The target is peptide methionine sulfoxide reductase from Pseudomonas, or possibly one domain of it, with the sequence: MEDQRSKLINKIPLGTSKAKAFGRTYSISRSDFNTGKSIKVYAEELGGTDFISFNYYITENTALLKPCEMPQDKVMSFLREFELITQSS

Its site spans strands, loops and part of a helix, mixing charged side chains with aromatic ones. The binder is a nanobody, which starts as: QLQLVESGGGLVQPGGSLRLSCEASGFTDSIGGMGWYRQAPGKQRELVAYIFIYGTTTYADSVKGRFTISRDNAKNTVYLQMNSLRPEDTAIYYCAKKDHRSPSGRAFYWGKGTPVTVSS

Folding the sequences together gives this model.
Amino acid sequence: MEDQRSKLINKIPLGTSKAKAFGRTYSISRSDFNTGKSIKVYAEELGGTDFISFNYYITENTALLKPCEMPQDKVMSFLREFELITQSS
Amino acid sequence: QLQLVESGGGLVQPGGSLRLSCEASGFTDSIGGMGWYRQAPGKQRELVAYIFIYGTTTYADSVKGRFTISRDNAKNTVYLQMNSLRPEDTAIYYCAKKDHRSPSGRAFYWGKGTPVTVSS
Repeated sequence: MEDQRSKLINKIPLGTSKAKAFGRTYSISRSDFNTGKSIKVYAEELGGTDFISFNYYITENTALLKPCEMPQDKVMSFLREFELITQSS
Repeated sequence: QLQLVESGGGLVQPGGSLRLSCEASGFTDSIGGMGWYRQAPGKQRELVAYIFIYGTTTYADSVKGRFTISRDNAKNTVYLQMNSLRPEDTAIYYCAKKDHRSPSGRAFYWGKGTPVTVSS
């Protein structure tokens, strides 16, 4: 089966966009490195203090999700829940 | 020991200015993810200003254009420049740093607070 995390992460466009999750609005950014094998996602709550931060590493046979300064369950909840707010994309 | 120490509070006339400082010690992570809350008597503690780990800032609507949050990473210190102060800004001002170990991601470490009084 295809990696569920890759499907969720690939909904996030490169560069900066906006998303809703947890009843909050976030400015979300995605940066890809190493020919797409390293993905950085960072989000900041607009009008609040919440944030989402993680790296996603793709190797030959596996993928690693590494949260930055937060629990993995929070990152996964965000990925399952977020909805992009349509903007310049 | 994890510590947040505020300073710079005091008594000031309406229209005046104050600069609050918060020095963080004992933390191993970035000083990003810090901010200022305030609590007036009989009211709930409210967000005033916050600076994220990468430098983005946010403000309560009531202080936009009057207050500026900034930081000095070399000193592990965040500042709140408060201009055009009003009697409604009277409160105890608390430094807050995001507690990244919290399951909710909403908890903070708190300083003891520094009182600010704006009165003629």

Every statement about binding rests on a prediction, with structures and outcomes computed rather than measured. Residues are numbered sequentially along each chain. Each variant is made from, and compared with, the working design, meaning the best so far.

With F52R/R106Y, predicted binding is reduced. In the starting binder, F52 in CDR2 lies against target E44, T49 and F51, while R106 in CDR3 sits beside the like-charged target R24. The variant cannot be placed reliably, so any relief of that repulsion goes unseen.

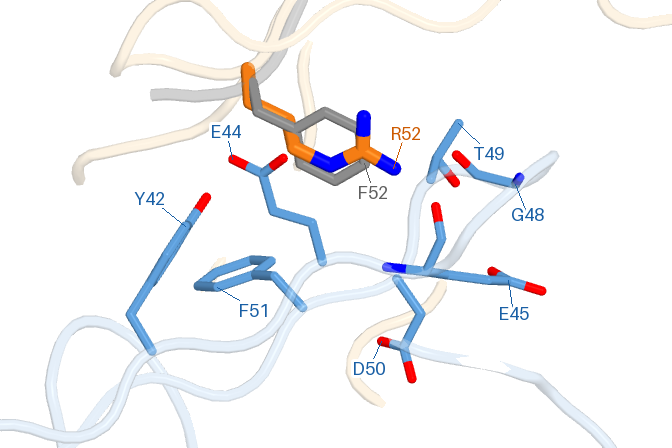
F52R overlaid on the earlier pose near target E44, T49 and F51, with the old side chain gray, the new orange and target residues blue. The close-ups each come from a single predicted structure, whose polar contacts are dashed; a bond that most other predictions lack is treated as absent in the text.

F52D/F108M is predicted to impair binding. Both phenylalanines, the second in CDR3, rest on target T49. No dependable pose emerges, but aspartate would plausibly be repelled by target E44.

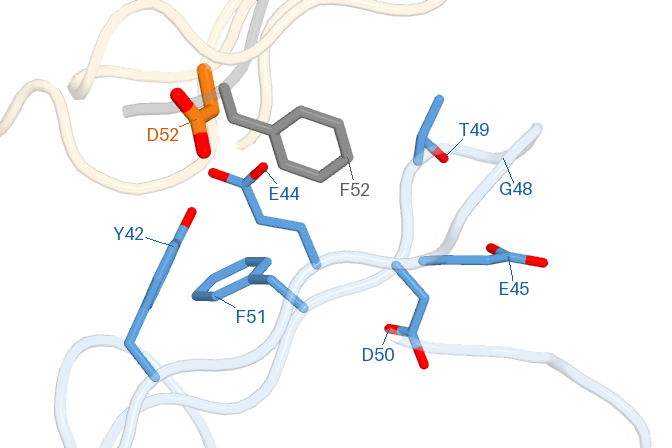
F52D overlaid on the earlier pose, near target E44 and T49.

D29S/F52L also lowers predicted binding. Serine removes a CDR1 charge close to the acidic target E69, and leucine keeps binder position 52 hydrophobic. The pose is uncertain, though leucine may be a poor substitute for a flat ring.

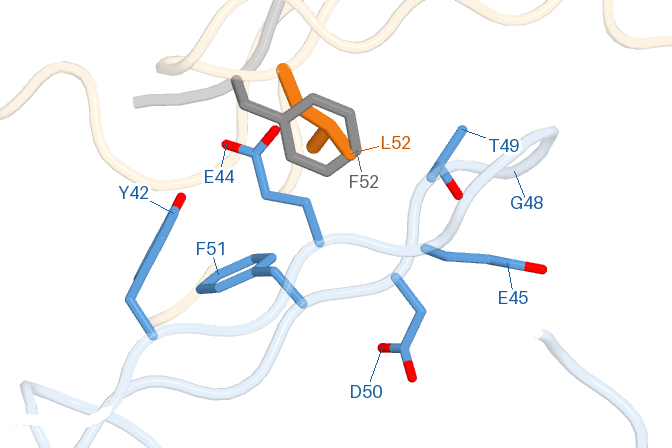
F52L beside target E44, T49 and F51.

Predicted binding falls with Y50Q/F108Q. Two binder rings that cover target T49, from CDR2 and CDR3, become flexible amides. Lost packing is a likely cause, although the variant has no settled pose.

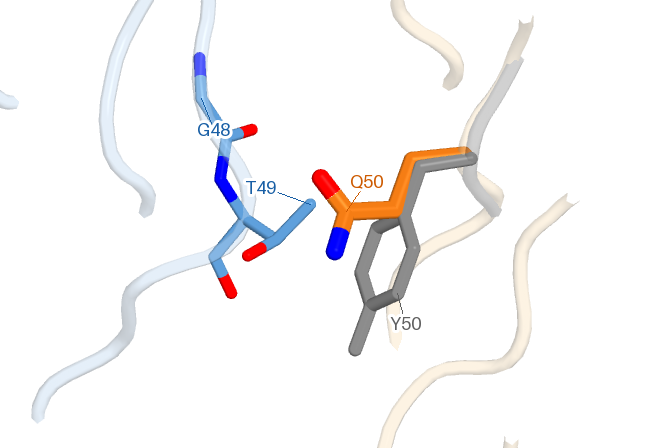
Y50Q overlaid on the earlier pose, near target G48 and T49.

F52G/G105P reduces predicted binding. Glycine deletes the binder's F52 ring, while proline stiffens a CDR3 position that only grazes target D50 and K74. The placement is unreliable, and the two effects cannot be separated.

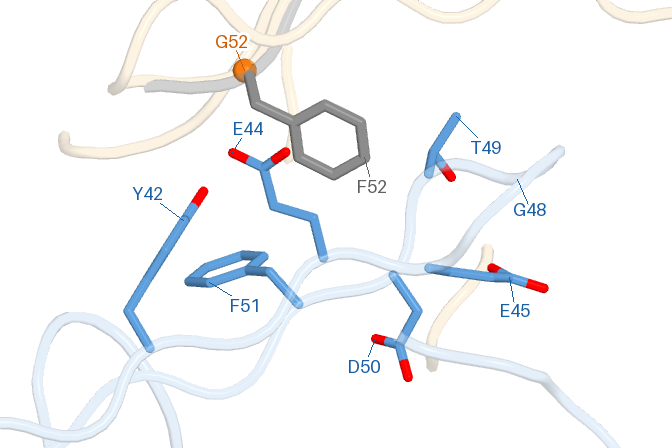
F52G overlaid on the earlier pose, near target E44 and F51.

For Y50I/S104Y, predicted binding is reduced. The binder gives up a ring against target T49 and adds one where serine scarcely reaches target K74. Where the new side chains settle is unresolved.

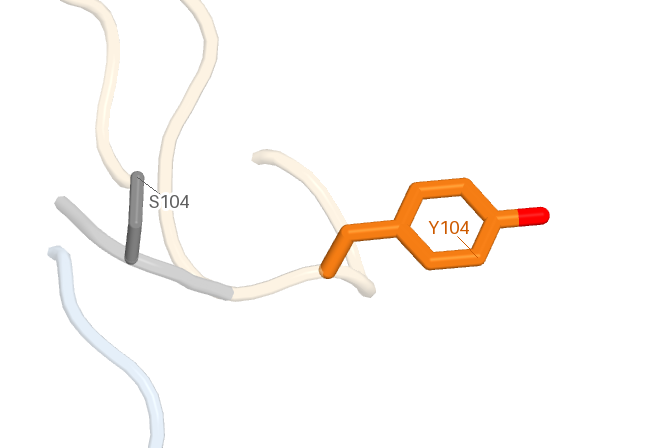
S104Y overlaid on the earlier pose, with no target residue close enough to draw.

Y50R/G105N is predicted to weaken binding. A long, charged side chain replaces the ring on target T49, and asparagine restricts the flexible backbone near target K74. Either could be costly, but no trustworthy pose distinguishes them.

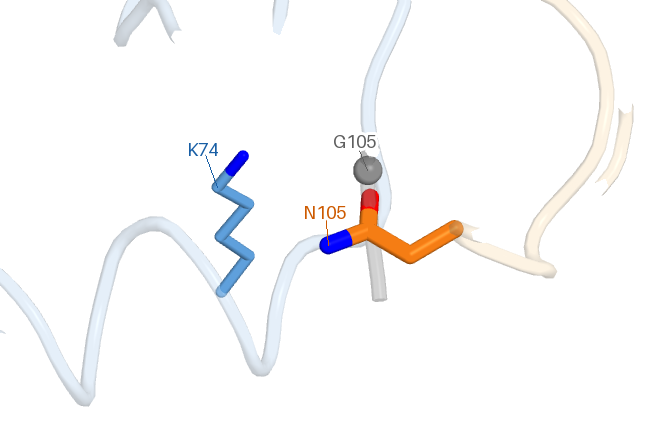
G105N overlaid on the earlier pose, near target K74.

F52N/R106W impairs predicted binding. Tryptophan removes the positive charge beside target R24, while a small amide replaces the ring against target E44, T49 and F51. The variant's orientation is uncertain, and the start remains the working design.

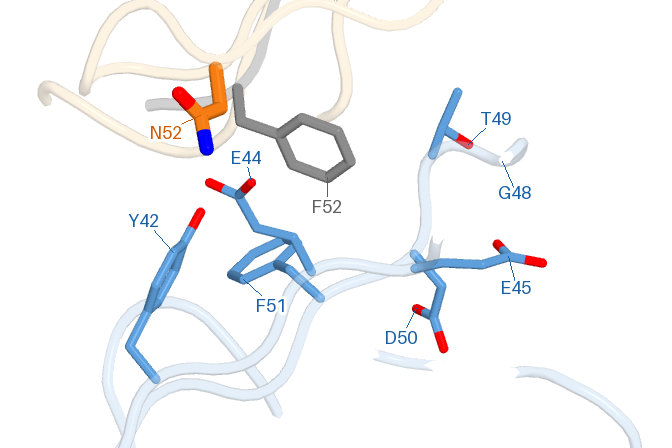
F52N overlaid on the earlier pose, near target E44, T49 and F51.

With F52K/Y54L, predicted binding declines. CDR2 loses two rings, including the one resting on target Y42. Lysine could in principle pair with target E44, but no reliable pose supports this.

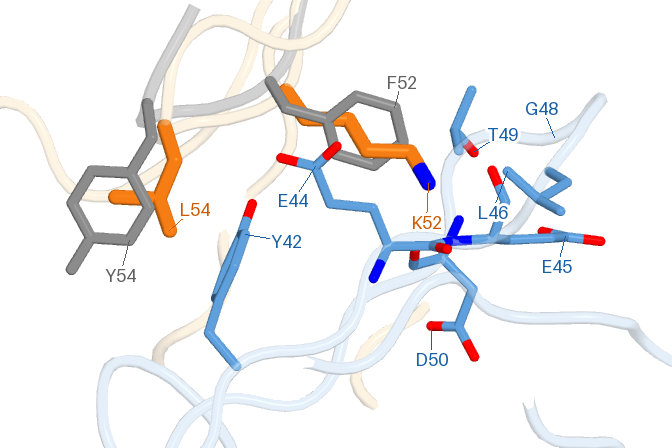
F52K/Y54L overlaid on the earlier pose, near target Y42 and E44.

P103Y/G105P is predicted to improve binding. Binder P103 only brushes target P71, whereas tyrosine lies against D73 and K74 of the target helix and hydrogen-bonds to its S77. The new proline meets target R24 and D50, where glycine offered little surface. Elsewhere, binder T58 and H100 gain packing, while T56 and R106 lose some. Longer reach and a stiffer CDR3 may both help, and both replacements are carried forward.

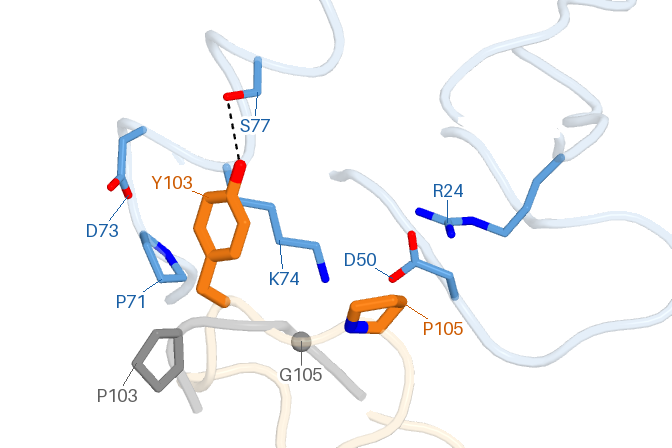
P103Y/G105P with target R24, D50, D73, K74 and S77.

F52K/K98Y greatly reduces predicted binding. Binder K98 in CDR3 hydrogen-bonds to both the backbone and side chain of target T49 and leans on target F51. The variant cannot be positioned with confidence, but tyrosine is unlikely to reproduce those bonds, and the F52 ring is lost too.

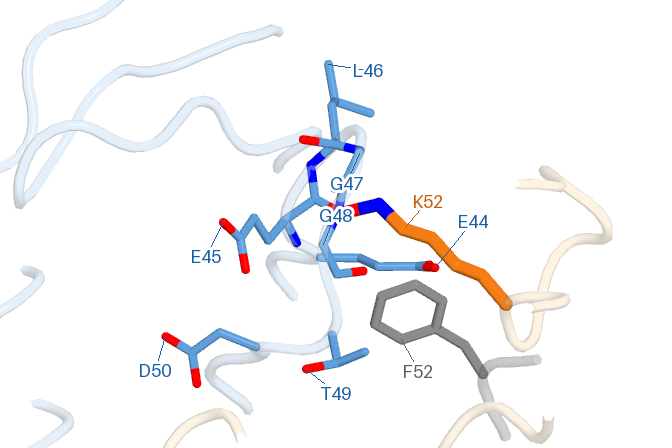
F52K beside target E44, T49 and D50.

With I31Y/H100P, predicted binding is improved. In CDR1, Y31 keeps isoleucine's contacts with target F51, C68 and E69 and adds a hydrogen bond from its own backbone to E69. Binder S30 gains a similar bond, while D29 stops pressing against that like-charged glutamate. In CDR3, P100 preserves histidine's packing on target F51 and E69. The benefit may therefore lie in better seating of the loops, and both replacements join the working design.

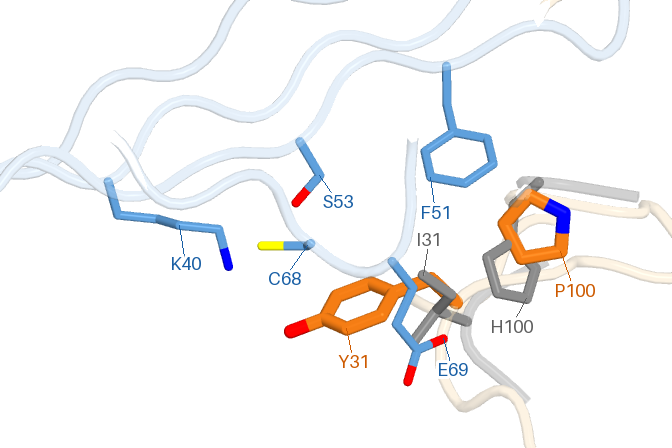
I31Y/H100P with target F51, C68 and E69.

Y50N/F108M is predicted to impair binding. Both new side chains still touch target T49, but binder K98 loses its hydrogen bonds to that threonine and now lies against target D50, near the like-charged K74. The rings may thus help to hold the target loop and the lysine in register.

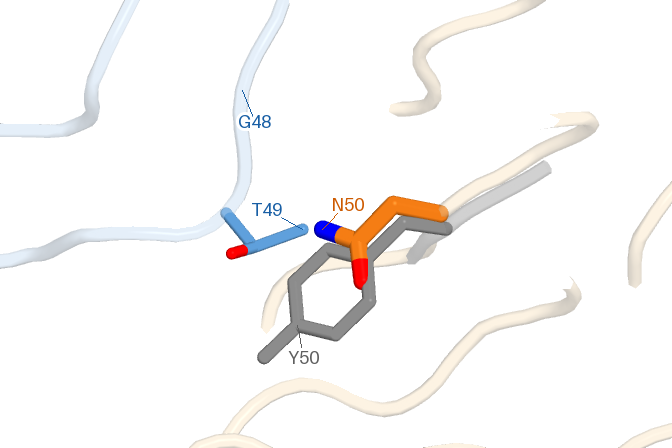
Y50N beside target G48 and T49.

Predicted binding drops sharply with T56H/P100F. Binder T56 in CDR2 hydrogen-bonds to target E44, and P100 fits against target F51 and E69. Both replacements are bulkier and may crowd the interface, though there is no dependable pose to confirm it.

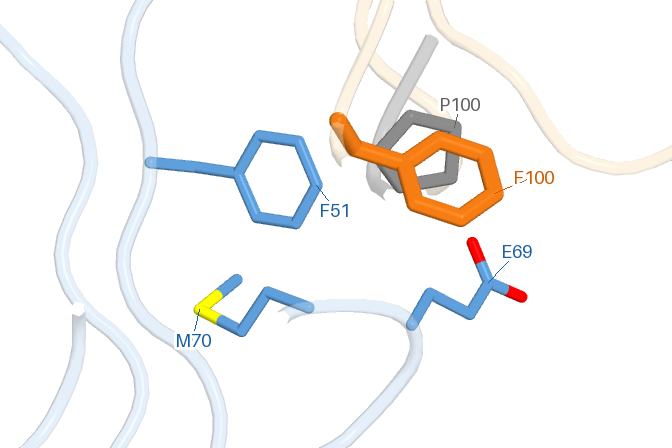
P100F near target F51, E69 and M70.

Y31H/F52G reduces predicted binding. The nanobody adopts a different pose, in which histidine makes no lasting contact in place of tyrosine's hold on target F51, C68 and E69. Glycine merely skims target E44 and L46, where phenylalanine covered E44 and T49. Weakening two anchors together may explain the shift.

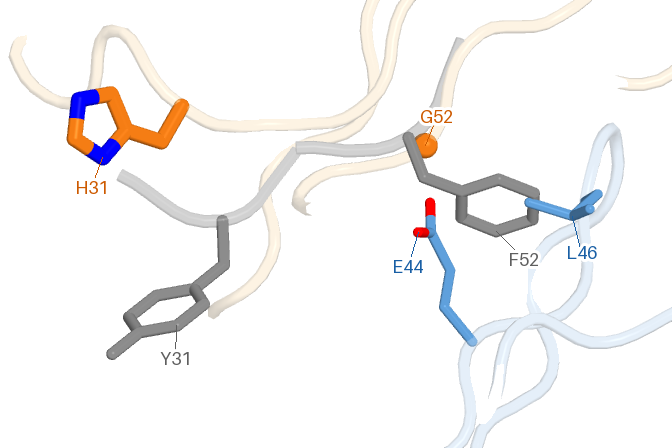
Y31H/F52G near target E44 and L46, with the old binder overlaid on the new pose.

T58N/F108Y improves predicted binding. In CDR2, asparagine keeps threonine's contact with target G47 and adds a hydrogen bond to the backbone of target G48. Tyrosine retains a ring against target T49 and hydrogen-bonds to it as well, while binder R106 gains a salt bridge to target E45. Both replacements appear to satisfy the loop's polar groups without sacrificing packing, and both are kept.

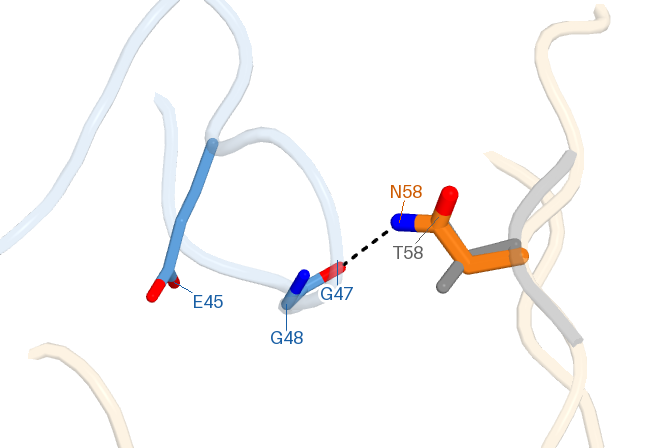
T58N with target E45, G47 and G48.

For R101Q/R106Y, predicted binding is strongly reduced. Glutamine gains a hydrogen bond to the backbone of target E69, which arginine hardly touched. Tyrosine, however, forfeits the salt bridge to target E45 and makes only glancing contacts. Binder Y31 also loses its hydrogen bond to target E69, and P100 and Y108 lose packing. These losses seem to outweigh both the new bond and the removal of a like charge near target R24.

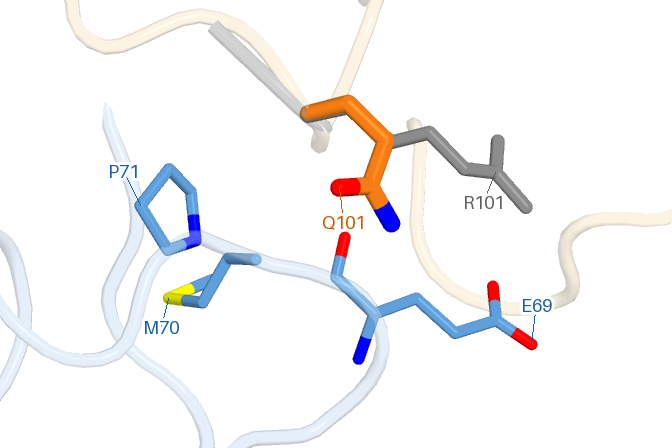
R101Q beside target E69, M70 and P71.

Y50T/F52W is predicted to impair binding severely. Of two binder side chains on target T49, one shrinks and the other grows. No credible pose results, so the cause is unclear, but a larger ring at position 52 does not rescue the pair.

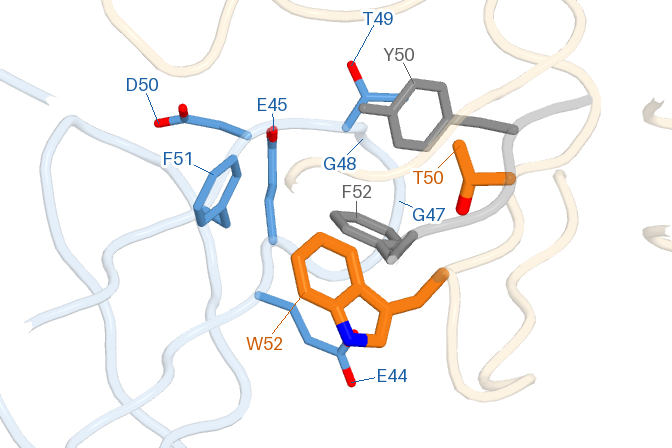
Y50T/F52W with target E44, T49 and F51.

The best design overall carries I31Y/T58N/H100P/P103Y/G105P/F108Y. Its predicted binding is far better than that of the start, and its interface is modelled with confidence. Its sequence is: QLQLVESGGGLVQPGGSLRLSCEASGFTDSYGGMGWYRQAPGKQRELVAYIFIYGTTNYADSVKGRFTISRDNAKNTVYLQMNSLRPEDTAIYYCAKKDPRSYSPRAYYWGKGTPVTVSS

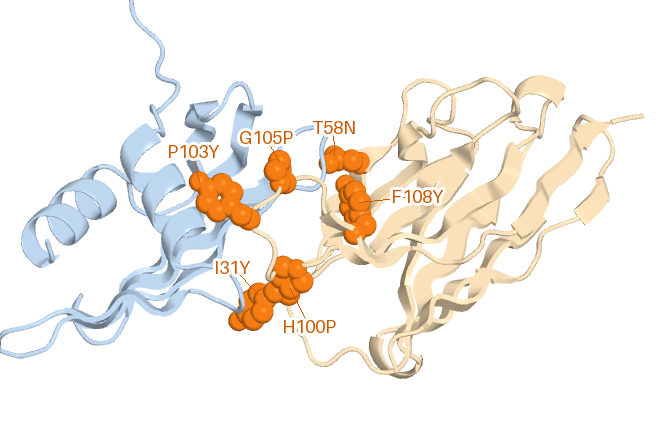
The final complex, with the target pale blue, the binder pale orange and side chains that differ from the start as orange spheres.

The predictions favor a binder that encloses target T49, using framework L47, the rings of Y50, F52 and Y108, and hydrogen bonds from K98 and Y108. Around this core they favor compact polar side chains, with T56 bonding to target E44 and N58 to the backbone of target G48, while Y54 covers target Y42. On one flank, aromatic Y31 and compact P100 meet target F51 and E69, aided by hydrogen bonds from the CDR1 backbone. Further along CDR3, Y103 reaches the target helix, P105 rests on target R24 and D50, and R106 pairs with target E45.

The predictions disfavor replacing the binder's rings at 50 and 52, removing the ring at 108, or trading K98 or R106 for an aromatic residue, even though R106 has a like-charged neighbor. Adding bulk at 56 and 100 together also fares poorly. Because every variant changes two positions, these preferences are inferred from pairs, and the favored pairs are those that largely preserve existing packing while adding hydrogen bonds.